The target was a DUF5017 domain-containing protein from a Bacteroidota bacterium. Its binding site comprised a surface of β-strands and neighbouring loops, with aromatic side chains set among polar and charged ones. All structures and binding outcomes described here were computed, and none was measured experimentally.

Target sequence: MMKKIFILLTVLLGVSMGCTREPADLEGFNVIADNTDILAGSSVTFTIEGNADFVTFYSGQPGSVYANYPNDKGEVIDLKASRTKVRKYNKQGQFTATFIGASSGNWGEEYKTIVKEFVINVTDNRTGITSFSVFTGSLVNQVEYKGVINSDSKTIVINVPAGTNVTNLKTALLTDSPDARVQVNGVDFVNNSRINYTNPVVFKVIAPNGDSADWTVTIIVG

Starting sequence of the 88-residue helical minibinder: SFEEAKEKARKMLRFVERHGMYDKKFERLYRKIMKVLERGRITEEEVEEIAREAEEYARELEEPGHPEHQHLARMLRRMARLIERLGR

Predicted starting complex, target first:
């Protein structure tokens, strides 16, 4: 009885007036972040509550800054597919993450938005080495020897053939932090520099936040 | 009705102007839409052309992930459906 009356009234109002569909009610639209003070290399999980016709996300990282519209791009969130957004932050800094919930009615005449913003503070304390190599031979015919990395002991061991001259080896490494500095004997290390490995060499890795760790590199000949 | 469709198209134009989204692609599509709506007659070929162009433009609008563009894309698709119904 009530269902038939409601359906009839809805059809009559919609059809006779060419009605715009009911826009999402933004009153309940909200976003919750699980943590806004994080370590670099970890993620923030955002949970979206309520409804919107459109939801757009800007992480605040380069290329995804809402204030730079239209030069930066947002990401559309389909609330039917998921109500969570997970975003990794890999560099130290402060980033403004922005969610825009939009509701549109009357062919744009009743367009409304709610903006939810989060200041994400990212600390990069990473002092890890993720790859380490030394090179022998000429520039045209280089031979790469990769180190075995032990993160628990902060040691790297490289095995080279008998007879290898280890006194002046070109050295390349990658750090876990993209912005870490590396020093040998208090001097900044630059990739492809040559190092004397007659004795174990200590590489100091300095994270952007000032934390440091010493990595001991040993070459075993033969 | 054609008059109701024209009113909706004008609302869409106001939204586009208000949000700074008036470009050459919108102008061409809007002119085609208003031409058929003001004439009060729509051929099957015009329905297909408008629907194709609206869908192509809607997909382009959705790529950057901007909320105003998402809304315009939806309006373009709704307008194409409305024009299809009027052409029957």
């Amino acid at each position: 009885m009530m269902k038939k009356i409601f359906i009839l009234l809805t059809v009559l109002l919609g059809v006779s007036m060419g009605c715009t569909r009911e826009p999402a009610d933004l009153e309940g639209f909200n976003v919750i972040a699980d943590n806004t003070d994080i370590l670099a290399g970890s993620s923030v999980t955002f949970t979206i509550e309520g409804n919107a016709d459109f939801v757009t996300f800007y992480s605040g990282q380069p290329g995804s800054v809402y204030a730079n519209y239209p030069n930066d791009k947002g990401e559309v969130i389909d609330l039917k597919a998921s109500r969570t957004k997970v975003r990794k932050y890999n560099k130290q800094g402060q980033f403004t993450a922005t969610f825009i919930g939009a509701s549109s009615g009357n062919w744009g005449e009743e367009y409304k938005t709610i903006v939810k913003e989060f200041v994400i503070n990212v600390t990069d304390n990473r002092t890890g080495i993720t790859s380490f190599s030394v090179f022998t031979g000429s520039l045209v015919n280089q031979v790469e020897y990769k180190g075995v990395i032990n993160s628990d002991s902060k040691t790297i061991v490289i095995n080279v053939p008998a007879g290898t001259n280890v006194t002046n080896l070109k050295t390349a490494l990658l750090t876990d932090s993209p912005d870490a500095r590396v020093q040998v004997n208090g001097v900044d290390f630059v990739n492809n520099s040559r190092i004397n490995y007659t004795n174990p060499v200590v590489f100091k890795v300095i994270a952007p936040n000032g934390d440091s760790a010493d990595w001991t590199v040993t070459i075993i000949v033969g | 009705s054609f008059e109701e469709a024209k009113e909706k198209a004008r609302k869409m134009l106001r939204f586009v102007e208000r949000h700074g989204m008036y470009d050459k692609k919108f102008e061409r599509l809007y002119r085609k839409i208003m031409k058929v709506l003001e004439r009060g007659r729509i051929t099957e070929e015009e329905v297909e052309e408008i629907a194709r162009e609206a869908e192509e433009y809607a997909r382009e609008l959705e790529e950057p992930g901007h909320p105003e563009h998402q809304h315009l894309a939806r309006m373009l698709r709704r307008m194409a459906r409305l024009i299809e119904r009027l052409g029957r």

In the starting model, binder helices 1 and 4 met the target segment from Ser104 to Tyr111. Helix 4 and the loop preceding it also reached across target Phe54, Thr56 and Tyr58. All mutations were made in the binder.

## Design 1: F15L

Phe15, on binder helix 1, rested against target Gly108 and Tyr111 and was replaced by leucine. The model output for F15L was greatly impaired binding relative to the starting design. The variant could not be placed reliably on the target, so its contacts were unknown. Leucine may have lacked the broad, flat face that suits an exposed glycine backbone and a tyrosine ring.

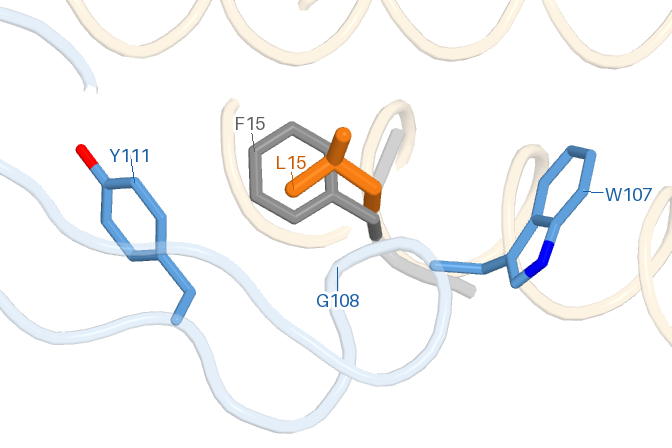
F15L near target Trp107, Gly108 and Tyr111, with the old side chain in gray, the new one in orange and target residues in blue. Here and below, any dashes link polar atoms that lie close in one sampled model; the text counts only contacts that most of the models share.

## Design 2: K8Y

Binder Lys8, also on helix 1, lay against target Trp107 and was changed to tyrosine. As a result of K8Y, much predicted affinity was lost. No dependable bound arrangement emerged to explain the loss, although a rigid ring might fit poorly where a flexible lysine chain could follow the indole surface.

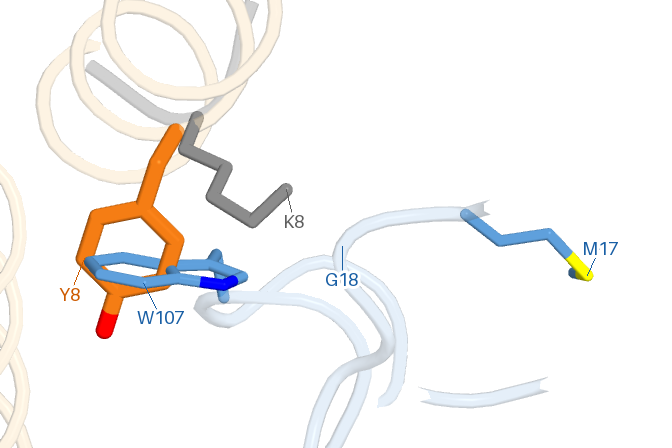
K8Y, superimposed on the earlier pose, with target Met17, Gly18 and Trp107.

## Design 3: M79L

Leucine replaced Met79, which touched target Trp107 from binder helix 4. In the M79L variant, the modelled interaction was weakened. Leu79 still met the tryptophan, so the contacts alone did not explain the result. Its branched side chain possibly conformed to the ring less well than methionine.

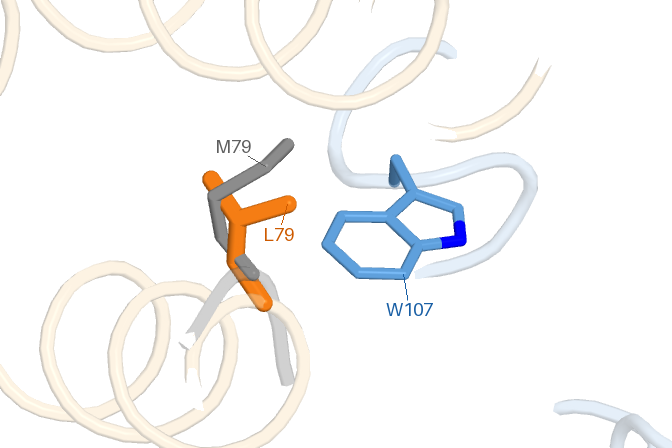
M79L beside target Trp107.

## Design 4: R78D

Binder Arg78, another helix 4 neighbour of target Trp107, was changed to aspartate, reversing its charge. For R78D, the computed call was better binding than the starting design. Asp78 kept the tryptophan contact and formed a salt bridge with target Arg21, suggesting that charge complementarity produced the gain. R78D was carried forward as the best design so far.

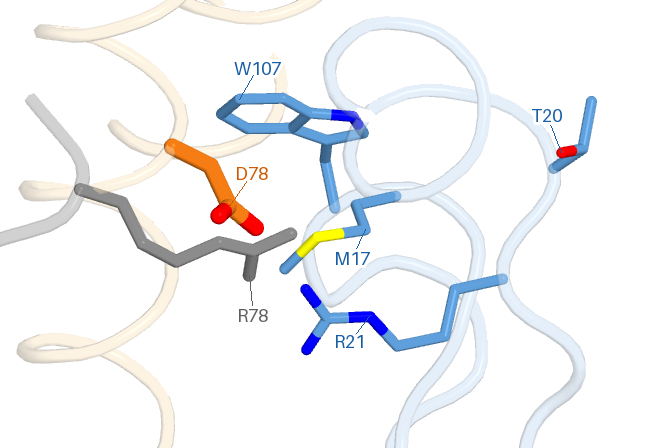
R78D with target Met17, Thr20, Arg21 and Trp107.

## Design 5: P67D

Aspartate was substituted for Pro67, which sat against target Thr56 and Ile100 at the start of binder helix 4. Carrying P67D, the binder was predicted to bind far worse than the best design so far. Asp67 still touched Ile100 and hydrogen-bonded to target Tyr111, but the adjoining binder loop lost hydrogen bonds from Gly65 to target Thr56, and from His66 to target Tyr58 and the Pro70 backbone. A carboxylate was probably costly to bury on this partly nonpolar surface and may have disturbed the loop.

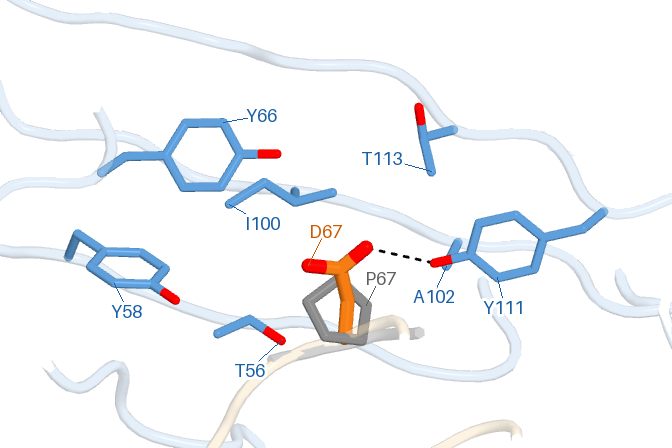
P67D among target Thr56, Tyr58, Ile100, Ala102 and Tyr111.

## Design 6: R85E

Near the end of binder helix 4, Arg85 contacted target Val15 in the best design so far and was changed to glutamate. The model suggested that R85E left affinity about where it was. Glu85 only grazed target Gly14, while binder Leu82 gained contact with target Trp107. Charge at this position appeared to matter little, and the mutation was not retained.

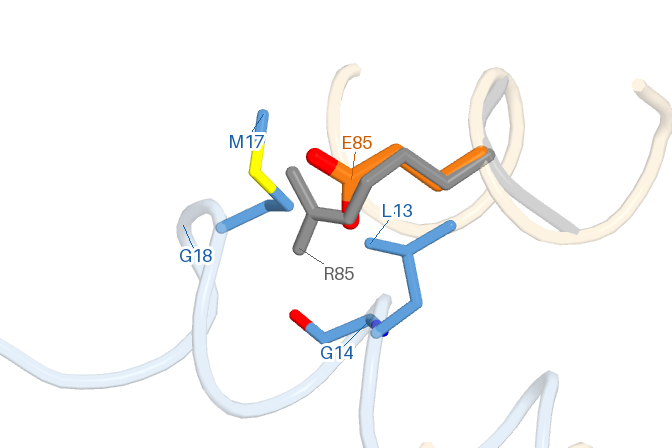
R85E near target Leu13, Gly14, Met17 and Gly18, with the old binder superimposed on the new pose.

## Design 7: R74F

Phenylalanine replaced Arg74 on binder helix 4. This arginine had originally paired with target Asp53, but in the R78D background it lay against target Phe54 and the like-charged Arg21. The model output for R74F was severely impaired binding. Phe74 retained both neighbours, while binder Glu68 lost a hydrogen bond to target Tyr69. Removing an apparent repulsion was thus insufficient, perhaps because a rigid, nonpolar ring suited these charged surroundings poorly.

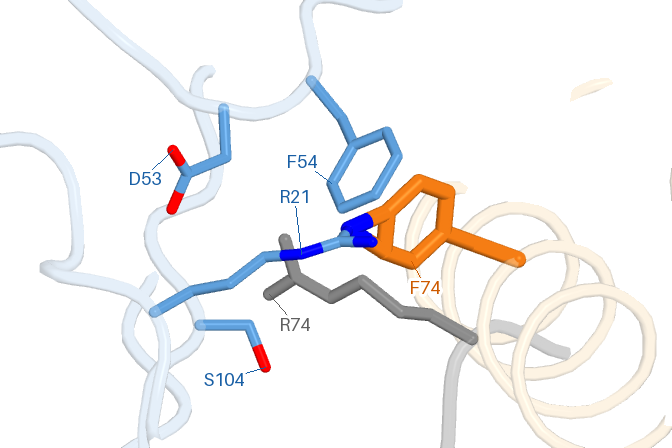
R74F with target Arg21, Asp53, Phe54 and Ser104.

## Design 8: G65R

Gly65, in the binder loop before helix 4, hydrogen-bonded through its backbone to target Thr56 and was mutated to arginine. As a result of G65R, predicted affinity fell. Arg65 leaned against target Gly74 and Val76, but the hydrogen bond was gone. Glycine may have permitted a close approach or backbone conformation that a larger residue could not.

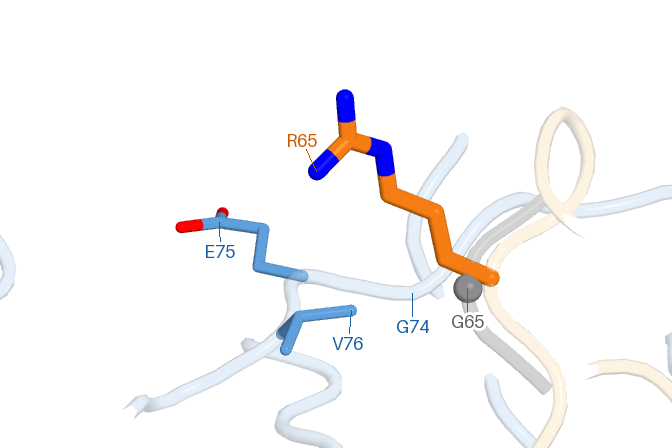
G65R alongside target Gly74, Glu75 and Val76.

## Design 9: R85Y

Binder Arg85, the neighbour of target Val15, was exchanged for tyrosine. In the R85Y variant, the computed interaction was essentially preserved. The ring touched target Val11 instead, apparently trading one contact on the hydrophobic N-terminal segment for another of similar value. Arg85 was kept.

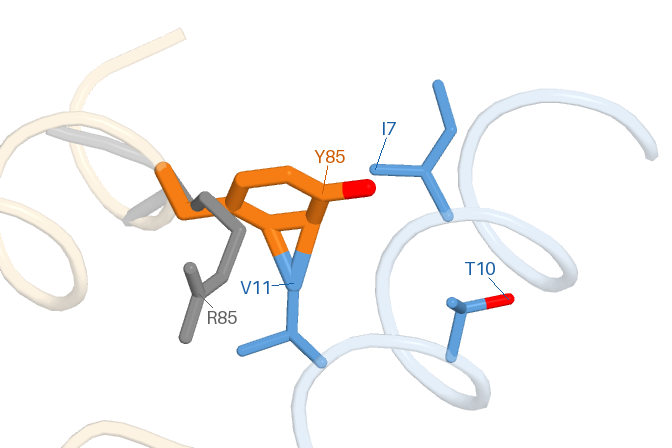
R85Y near target Ile7, Thr10 and Val11, with the old binder superimposed on the new pose.

## Design 10: R74E

Glutamate reversed the charge of binder Arg74, beside target Arg21 and Phe54. For R74E, the predicted call was no appreciable difference. Glu74 stayed against Phe54 and formed a salt bridge with Arg21, but binder Asp78 lost its own bridge to that residue. The acids seemed to compete for the same partner, and R74E was not adopted.

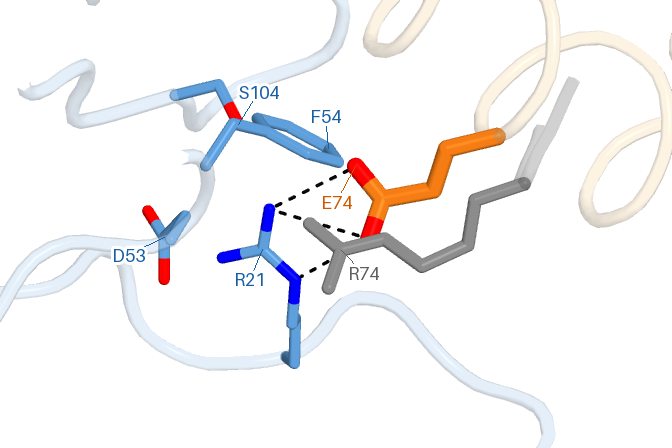
R74E with target Arg21, Asp53, Phe54 and Ser104.

## Design 11: R85K

Lysine replaced binder Arg85, conserving the positive charge next to target Val15. Carrying R85K, the binder was expected to bind much like the best design so far, which remained unchanged. Lys85 made only glancing contact with target Gly18, and the hydrogen bond from binder Glu68 to target Tyr69 disappeared. Since that loss was tolerated here, it was unlikely to explain the R74F result by itself.

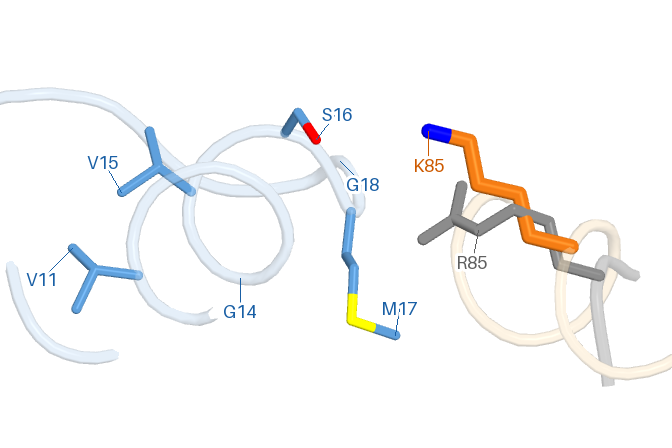
R85K near target Val11 and the stretch from Gly14 to Gly18.

## Design 12: F15M

Binder Phe15, which covered target Gly108 and Tyr111, was changed to the more flexible methionine. The model suggested that F15M left affinity far lower than before. Met15 reached Gly108 but no longer Tyr111. Together with F15L, this implied that the position depended on the size and shape of the aromatic ring, beyond simple hydrophobicity.

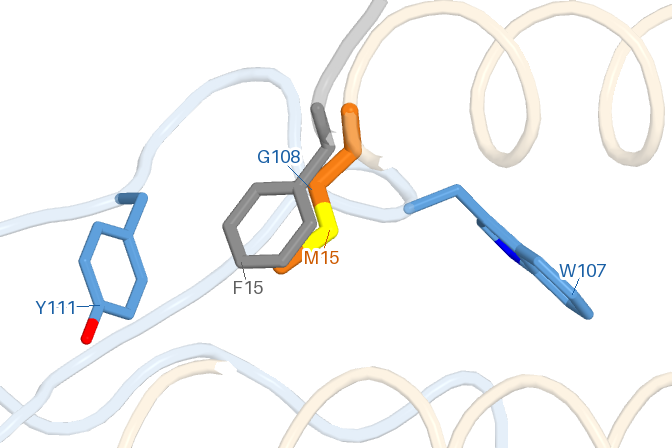
F15M with target Trp107, Gly108 and Tyr111.

## Design 13: G65Y

Tyrosine was introduced at binder Gly65, whose backbone bonded to target Thr56. The model output for G65Y was impaired binding. Tyr65 spread over target Gly74, Glu75 and Val76, but the Thr56 bond was lost and binder Gln70 no longer touched Val76. As with arginine, added side-chain contact apparently failed to compensate for an altered loop fit.

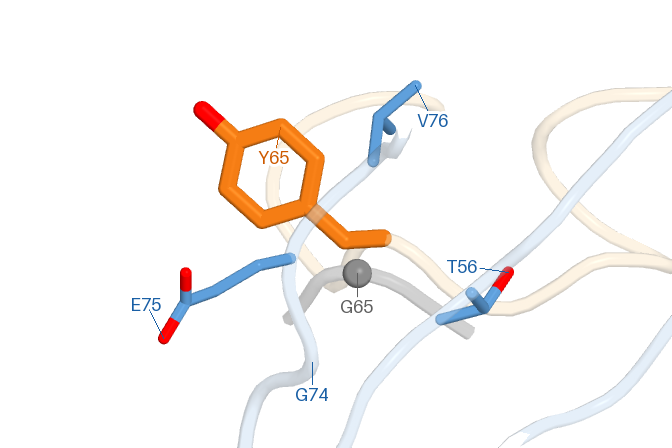
G65Y with target Thr56, Gly74, Glu75 and Val76.

## Design 14: M79Q

Binder Met79, adjacent to target Trp107, was replaced by glutamine, which is similar in length but polar. As a result of M79Q, computed affinity dropped sharply. Gln79 remained against the tryptophan, while binder Glu68 lost a backbone hydrogen bond to target Tyr111. Burying an amide was probably unfavourable, consistent with the milder penalty for nonpolar leucine in the starting background.

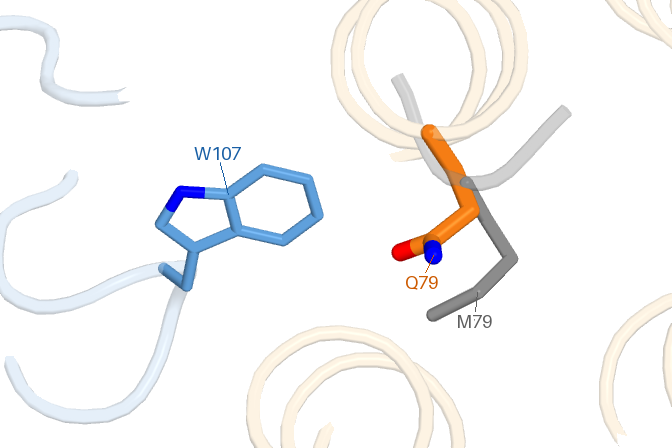
M79Q beside target Trp107.

## Design 15: P67V

Valine replaced binder Pro67, which contacted target Thr56 and Ile100. In the P67V variant, the predicted interaction was strengthened. Val67 kept those contacts and extended to target Phe54, Val55 and Ala102. This broader nonpolar packing apparently outweighed the loss of hydrogen bonds from binder Gly65 to target Thr56 and from binder Glu68 to target Tyr69 and Tyr111. P67V was retained.

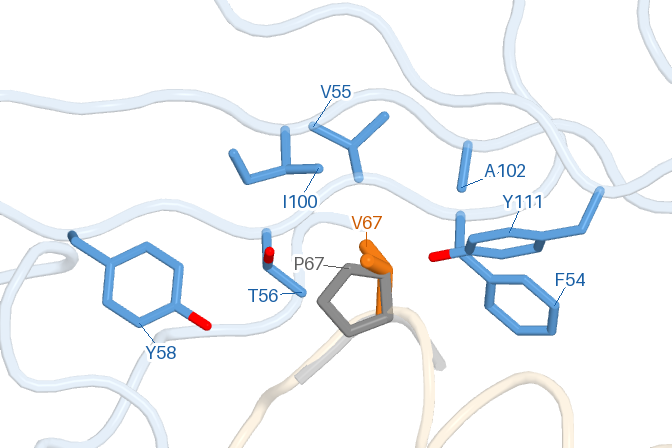
P67V among target Phe54, Val55, Thr56, Ile100 and Ala102.

## The resulting interface

The best design overall was R78D/P67V, which was predicted to bind far better than the starting design and had a confidently modelled interface.

Final sequence: SFEEAKEKARKMLRFVERHGMYDKKFERLYRKIMKVLERGRITEEEVEEIAREAEEYARELEEPGHVEHQHLARMLRDMARLIERLGR

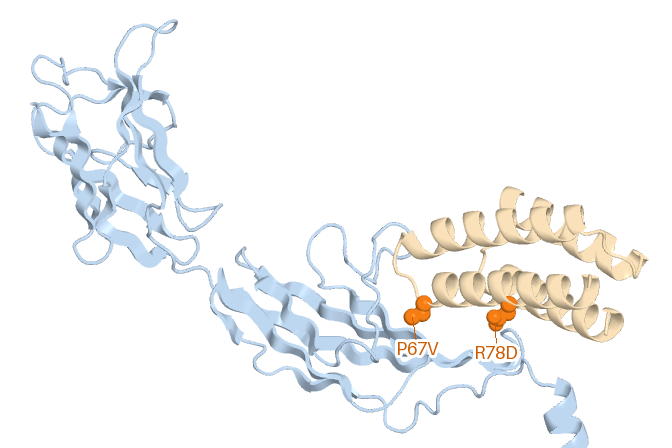
The whole final complex, with the target in pale blue, the binder in pale orange and the R78D/P67V side chains as orange spheres.

The predictions favoured a binder that surrounded target Trp107 with Lys8, Lys11, Met75, Asp78 and Met79. Within this group, they preferred lysine to tyrosine at position 8, flexible nonpolar methionine to leucine or glutamine at 79, and an acid at 78 that could also pair with target Arg21. Nearby, they favoured the aromatic Phe15 over aliphatic replacements for covering target Gly108 and Tyr111. Binder Arg14 and Glu63 formed salt bridges with target Glu109 and Lys73, respectively, and binder His66 and His71 made extensive contacts, but these positions were not varied.

Against the target strands, the models preferred a compact hydrophobic valine at binder position 67 and strongly disfavoured aspartate. They favoured glycine over bulky residues at 65, probably for its size or flexibility, since its hydrogen bond proved dispensable. Position 74 accepted arginine or glutamate but not phenylalanine, and an additional acid there brought no predicted benefit. Position 85 was indifferent to every substitution tried.